Target, a cytochrome c domain-containing protein from Hyphomicrobiales (possibly a single domain of it): MFRLAMIAAAGFALSQSGAAAQEVSVDFGQHISIIGGCNDCHTVGYNESGGQIDPNLALKGSPEGFEGPWGKTFAKNLRLTVAKMSEDDWVKFSDTFKAAPPMPWYNVHALTDVEARSLYQYIKSLPGGNGDPAPDAIPPKG

Starting binder, a 114-residue nanobody (VHH): DVQLQESGGGLVQAGGSLRLSCAASGSISSFVKVGWWRQAPGKEREFVARIDFGGAILLADSVKGRFTISIDSAENTLALQMNRLKPEDTAVYYCFAIDLREYWGQGTQVTVSS

A model of the two together, with the target as the first chain:
Amino acid sequence: MFRLAMIAAAGFALSQSGAAAQEVSVDFGQHISIIGGCNDCHTVGYNESGGQIDPNLALKGSPEGFEGPWGKTFAKNLRLTVAKMSEDDWVKFSDTFKAAPPMPWYNVHALTDVEARSLYQYIKSLPGGNGDPAPDAIPPKG
Amino acid sequence: DVQLQESGGGLVQAGGSLRLSCAASGSISSFVKVGWWRQAPGKEREFVARIDFGGAILLADSVKGRFTISIDSAENTLALQMNRLKPEDTAVYYCFAIDLREYWGQGTQVTVSS
């Protein structure tokens, strides 16, 4: 007596491939802050250290001004900037704001939604308190 | 270099609709952002809407629920569907795109009569 073994071939559905969308995350926000050059101006000592980031000091702005035909400007404390905004308001701000030189606001306009939200979350995650505002800009001498 | 050309502007009565188009010399879907700004007489240019590279849409609060922004990849165009138009929507509407720099069209006039 032969038993007929039915071999059920379970067809494997082809998984469609596409590049997985980048998700919003603190780690991606840290990456954006580095490649976007945020620490170059907004973190005291970053350039002199060769790119070391102390998380307790990161993105607190700088009292070291930038002089030029525009007068003297100071890199703002980004922790205070995001602390007064919701994540949605930060996205709108990052799409629309302008700033005096040398702040490259036009590069910030190029952030995607995911990049801007990730940057917001990274800045919000930083330890060591928010610190104080940067000095006010000084207009050019007449 | 990138060329942007708006079309579809004109005169419309309040409550009416218009559809603006923007044709690009390069692939519209490859820009980091594409969108619309507008400038009313005597005012600064103001943001209207944009789509980013990931497909995320941002609309100005003043146009939410009335305007829709979309990309037609087959026609290589950006569109702005404007419904329930108001006199305060009267402006020159500019297409913009961002990749290596910001690119702007010449603008198209939209006039909404009461």

The site on the target comprises helical residues Val91, Lys92, Asp95, Thr96, Trp105, Tyr106, His109, Ala110, Asp113 and Val114, together with loop residues Leu111 and Thr112. The starting binder meets it with all three complementarity-determining regions (CDRs) and part of the framework. Residues are numbered sequentially along each chain, not by an antibody scheme. Every structure and effect reported here comes from computational prediction, not measurement. Each mutant is made from, and compared with, the best design so far.

The model output for D52Q/L58W is impaired binding to the target. In the starting binder, CDR2 residue Asp52 rests against target Thr112 and hydrogen-bonds to the backbone of Asp113, while binder Leu58, also in CDR2, lies against target Lys92 and Asp95. The mutant cannot be placed on the target with confidence, so its contacts are unknown. Both replacements add bulk and one removes a charge, but their effects cannot be separated. Neither is kept.

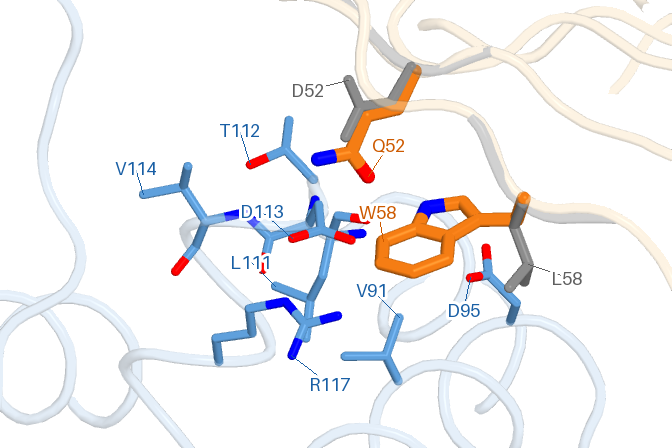
D52Q/L58W, overlaid on the earlier design's pose, with old side chains in gray, new ones in orange and target residues, including Lys92's neighbours Val91 and Asp95 as well as Thr112 and Asp113, in blue. The close-ups each come from a single predicted structure, whose polar contacts are dashed; the text counts only contacts that most of the models share.

The prediction for L58D amounts to a setback. Leucine's contacts with target Lys92 and Asp95 give way to an uncertain pose. An aspartate could in principle pair with Lys92, but it also brings negative charge close to Asp95, and that repulsion is a plausible cause. Leu58 stays.

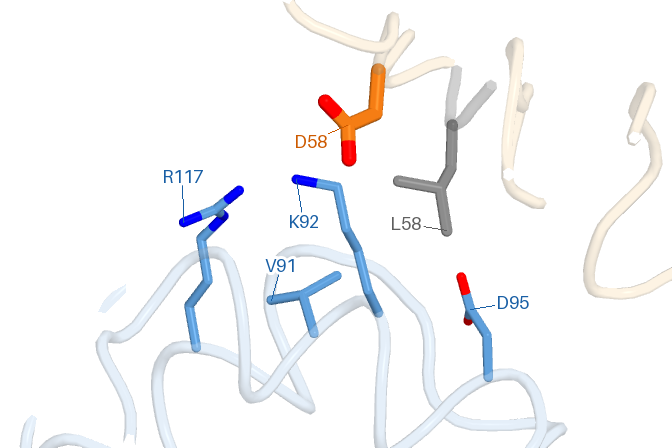
L58D at target Val91, Lys92, Asp95 and Arg117.

If D52A is introduced, binding is expected to weaken. Alanine has no side-chain group able to hydrogen-bond to the backbone of target Asp113 and offers less surface to Thr112. No reliable pose emerges, which suggests that the aspartate helps fix CDR2 in place. The replacement is dropped.

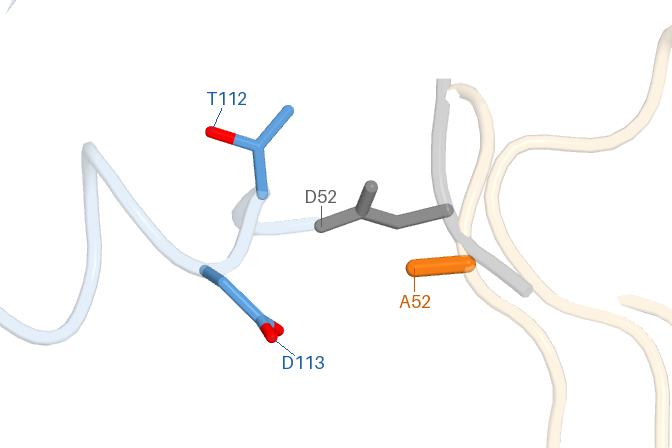
D52A beside target Thr112 and Asp113.

With G54N, the best design so far is outperformed in predicted binding. Binder Gly54, in CDR2, has no stable contact with the target, whereas asparagine grazes target Thr112 and Val114. A small polar side chain may fill out this edge of the interface or alter the loop's preferred shape, although such light contact explains the gain only in part. G54N is carried forward.

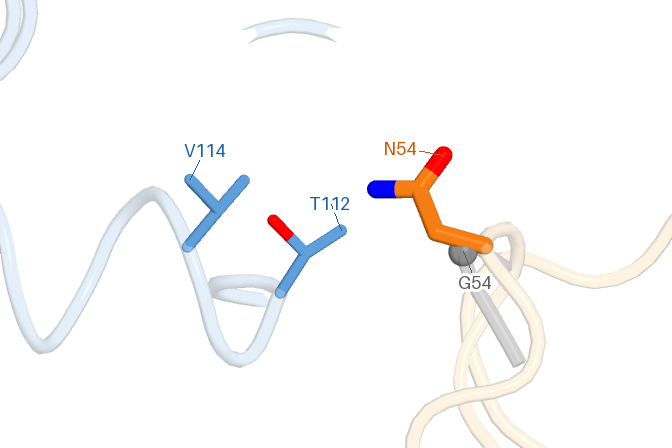
G54N near target Thr112 and Val114.

When it comes to A56Y, modelled binding stays about where it was. Ala56 in the binder's CDR2 touches target Asp113, and tyrosine keeps that contact while also reaching Val114. There is evidently room for an aromatic ring, but the added surface brings no clear benefit, so Ala56 is retained.

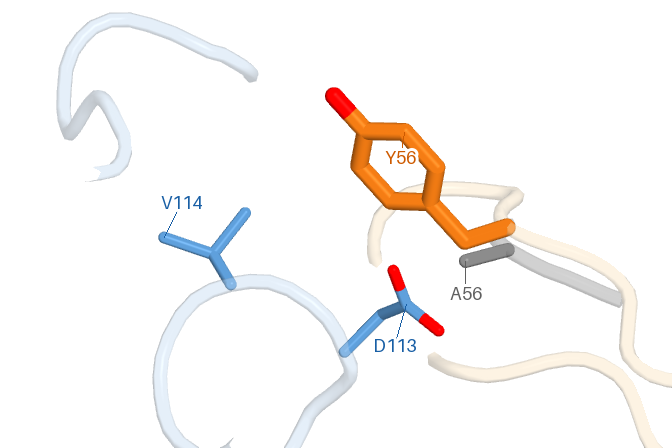
A56Y with target Asp113 and Val114.

For F53Q, the model indicates improved binding. CDR2 residue Phe53 touches target Thr112 in the starting complex but no longer does so consistently once Asn54 is present. Glutamine restores the contact. A flexible polar side chain may suit this threonine better than a rigid hydrophobic ring, though no new hydrogen bond is seen. The best design so far now carries F53Q/G54N.

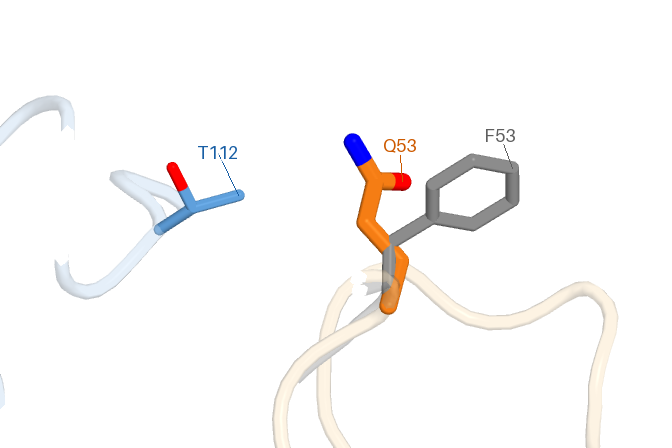
F53Q next to target Thr112.

In summary, D52G is a large predicted setback. Glycine removes the side chain that lies against target Thr112, and with it the likely acceptor for the hydrogen bond to the Asp113 backbone. The model finds no dependable binding mode. Extra loop flexibility may contribute, but the simplest reading, as with alanine, is the loss of an anchor. Asp52 is kept.

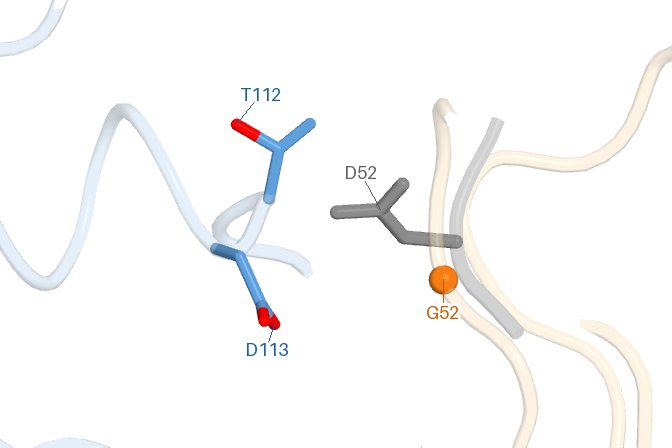
D52G at target Thr112 and Asp113.

If D52N is introduced, predicted binding weakens sharply. Asparagine has nearly the size and shape of aspartate, yet the pose that holds position 52 against target Thr112 and Asp113 again becomes uncertain. This points to the carboxylate itself. Asp113 lies at the start of a helix, where backbone NH groups are typically exposed and tend to favor a negatively charged acceptor over a neutral amide. The mutant is discarded.

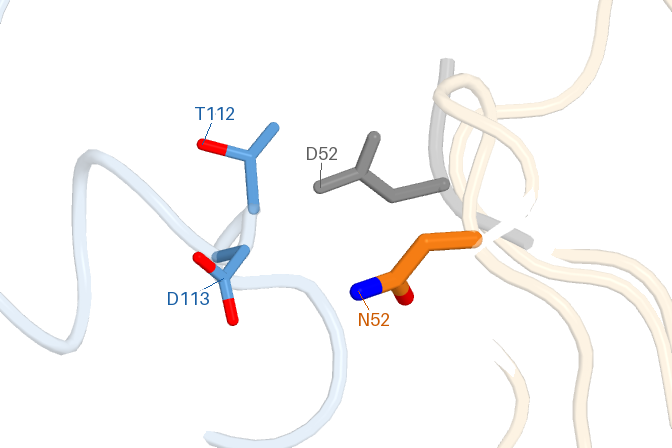
D52N alongside target Thr112 and Asp113.

With S29L, the best design so far is roughly matched in computed binding. Neither serine nor leucine at this CDR1 position makes a lasting contact with the target, so the added hydrophobic surface apparently has no partner. Ser29 remains.

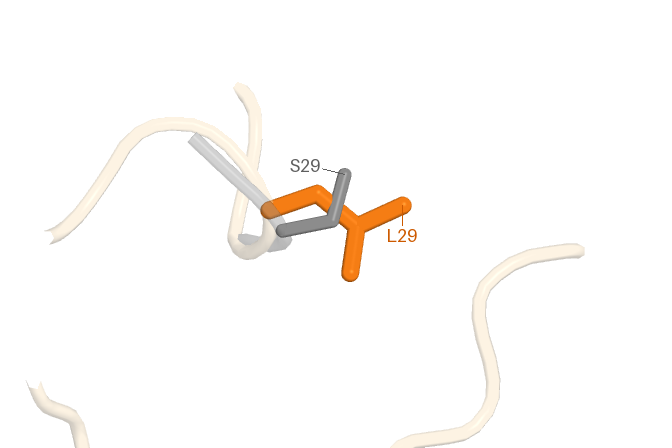
S29L, with no target residue close enough to be drawn.

As for V32I/N54H, modelled binding gets worse. In CDR1, isoleucine sits against target Ala110 just as valine does. In CDR2, histidine leans on target Thr112 in place of asparagine's light touch on both Thr112 and Val114. Elsewhere, binder framework residue Lys64 is no longer close to the like charge of target Lys92, which would ordinarily help. The contacts do not clearly explain the decline, and this mutant alone cannot assign it to either replacement. Both are dropped.

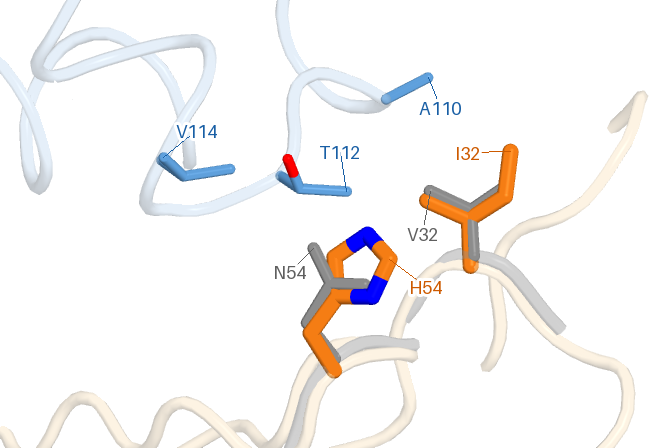
V32I/N54H with target Ala110, Thr112 and Val114.

The model output for L58R/D99R is improved binding. Arg58 preserves leucine's contacts with target Lys92 and Asp95 and adds a salt bridge to Asp95. Binder Arg50, in CDR2, now also lies against Asp95, and binder Lys64 is no longer near target Lys92. Position 99, in CDR3, makes no persistent contact as either aspartate or arginine.

The long arginine side chain at position 58 can supply both packing and a positive charge, an interpretation consistent with the poorer prediction for aspartate there. However, neither replacement is tested alone, and the charge reversal at position 99 could act at a distance. Both are carried forward alongside F53Q/G54N.

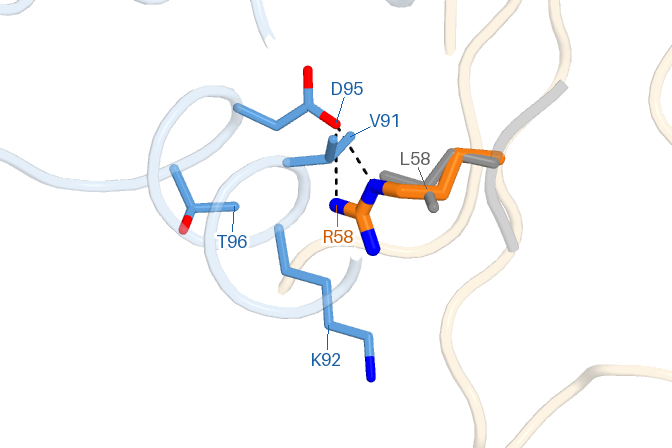
L58R among target Val91, Lys92, Asp95 and Thr96.

On its own, V32I comes out as a neutral change in the prediction. Both side chains contact target Ala110, and the extra methyl group finds no new partner. This makes N54H the likelier cause of the decline in V32I/N54H, although that mutant has a different background. Val32 is retained.

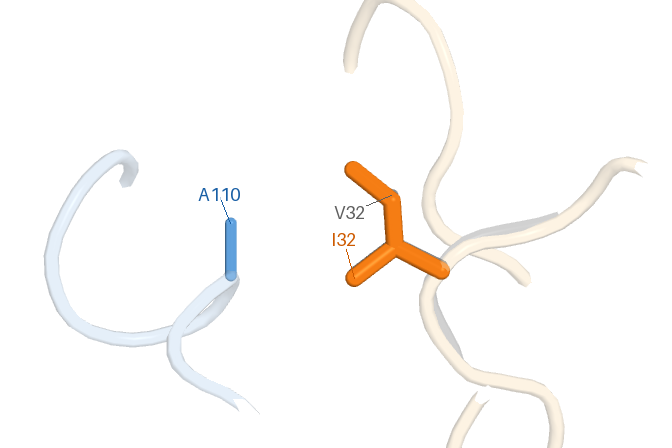
V32I against target Ala110.

If A56S/L100N is introduced, binding is expected to stay about the same. Serine touches target Asp113 as alanine does, without a new hydrogen bond from its hydroxyl. CDR3 position 100 has no regular contact with the target as leucine or as asparagine. Together with A56Y, this suggests that position 56 tolerates quite different side chains. Neither replacement is adopted.

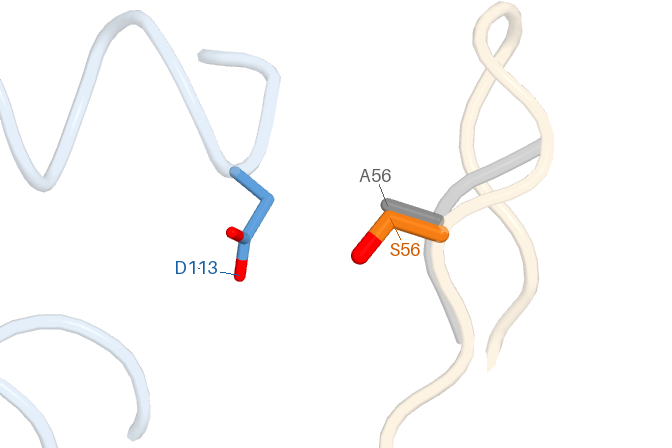
A56S beside target Asp113.

When S29L is made again, now in the background containing Arg58 and Arg99, it about equals the best design so far in predicted binding. Position 29 still does not engage the target with either side chain, and serine is kept.

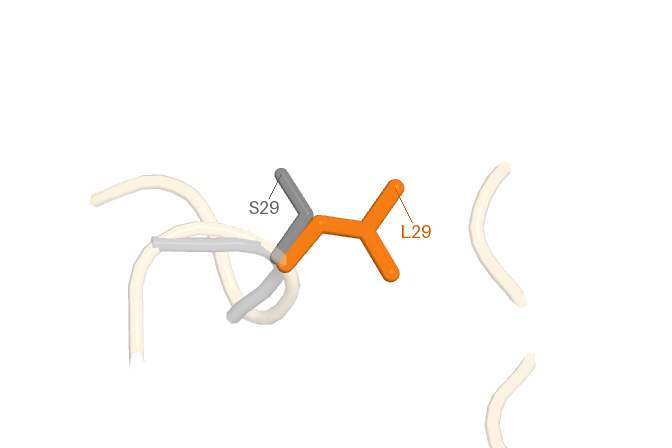
S29L in the later background, with no target residue near enough to be shown.

Turning to D52W, computed binding gets much worse. A bulky, uncharged indole takes the place of the small carboxylate that meets target Thr112 and the Asp113 backbone, and the binder can no longer be positioned reliably. Crowding is possible, but smaller replacements also lower the prediction, so loss of the carboxylate is the more consistent explanation. Asp52 stays.

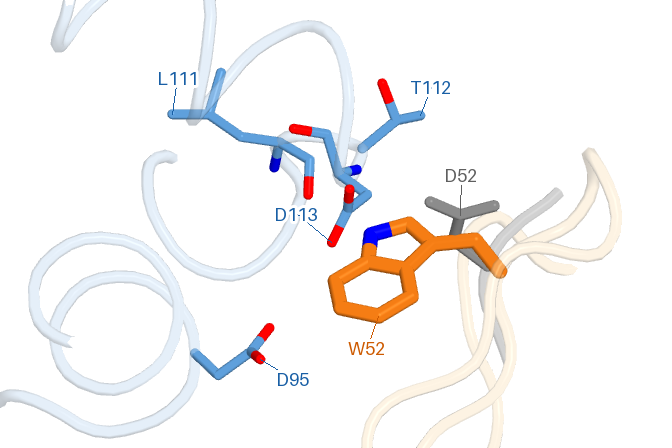
D52W, overlaid on the earlier design's pose, with target Asp95, Leu111, Thr112 and Asp113.

For R50G, the model reports severely impaired binding. In the best design so far, binder Arg50 lies against target Asp95 and forms salt bridges with both Asp95 and Asp113. Glycine makes no stable contact. The likely cost is the loss of a single side chain that links two acidic parts of the site, so the replacement is not kept.

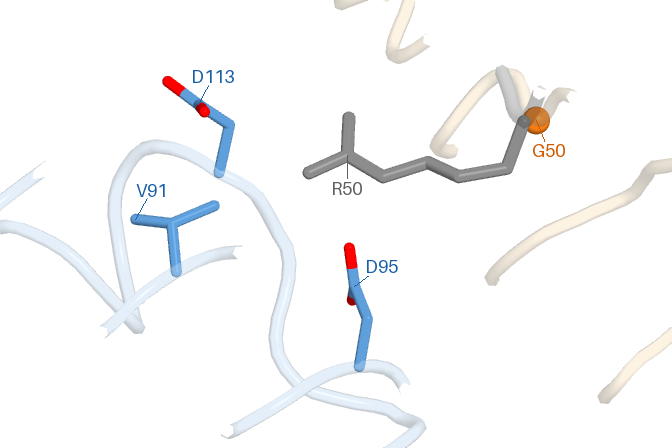
R50G near target Val91, Asp95 and Asp113.

The best design overall is F53Q/G54N/L58R/D99R. Its modelled interface is confident, and it is predicted to bind far better than the starting nanobody.

Final sequence: DVQLQESGGGLVQAGGSLRLSCAASGSISSFVKVGWWRQAPGKEREFVARIDQNGAIRLADSVKGRFTISIDSAENTLALQMNRLKPEDTAVYYCFAIRLREYWGQGTQVTVSS

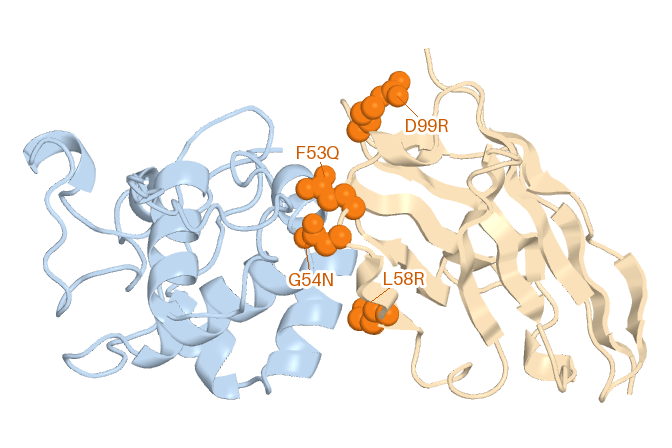
The whole final complex, with the target in pale blue, the binder in pale orange and the side chains that differ from the start as orange spheres.

The predictions favor a binder that surrounds target Asp95 with long, positively charged side chains. Binder Lys33, Arg50 and Arg58 all form salt bridges to it, and Arg50 also pairs with Asp113. Of these, only Arg50 is shown to matter by a single replacement, since Arg58 arrives together with Arg99. They also favor aspartate at binder position 52, set against target Thr112 and the Asp113 backbone, where even asparagine is a poor substitute. Next to it, near Thr112, the polar amides Gln53 and Asn54 are preferred to the original phenylalanine and glycine, although Asn54 has no steady contact in the final model.

The remaining contacts are largely untested. Binder Lys33 hydrogen-bonds to the backbone of target His109 and Leu111, binder Glu102 hydrogen-bonds to His109, and binder Asp61 pairs with target Lys92. Nonpolar contact comes from binder Trp37 and Phe47 at target Thr96, Ile98 at His109 and Ala110, and Val32, or equally isoleucine, at Ala110. Changes tried at binder positions 29, 56 and 100 make little predicted difference. The predictions argue against replacing Asp52, removing the Arg50 side chain, placing an acid at position 58 and, less certainly, introducing histidine at position 54.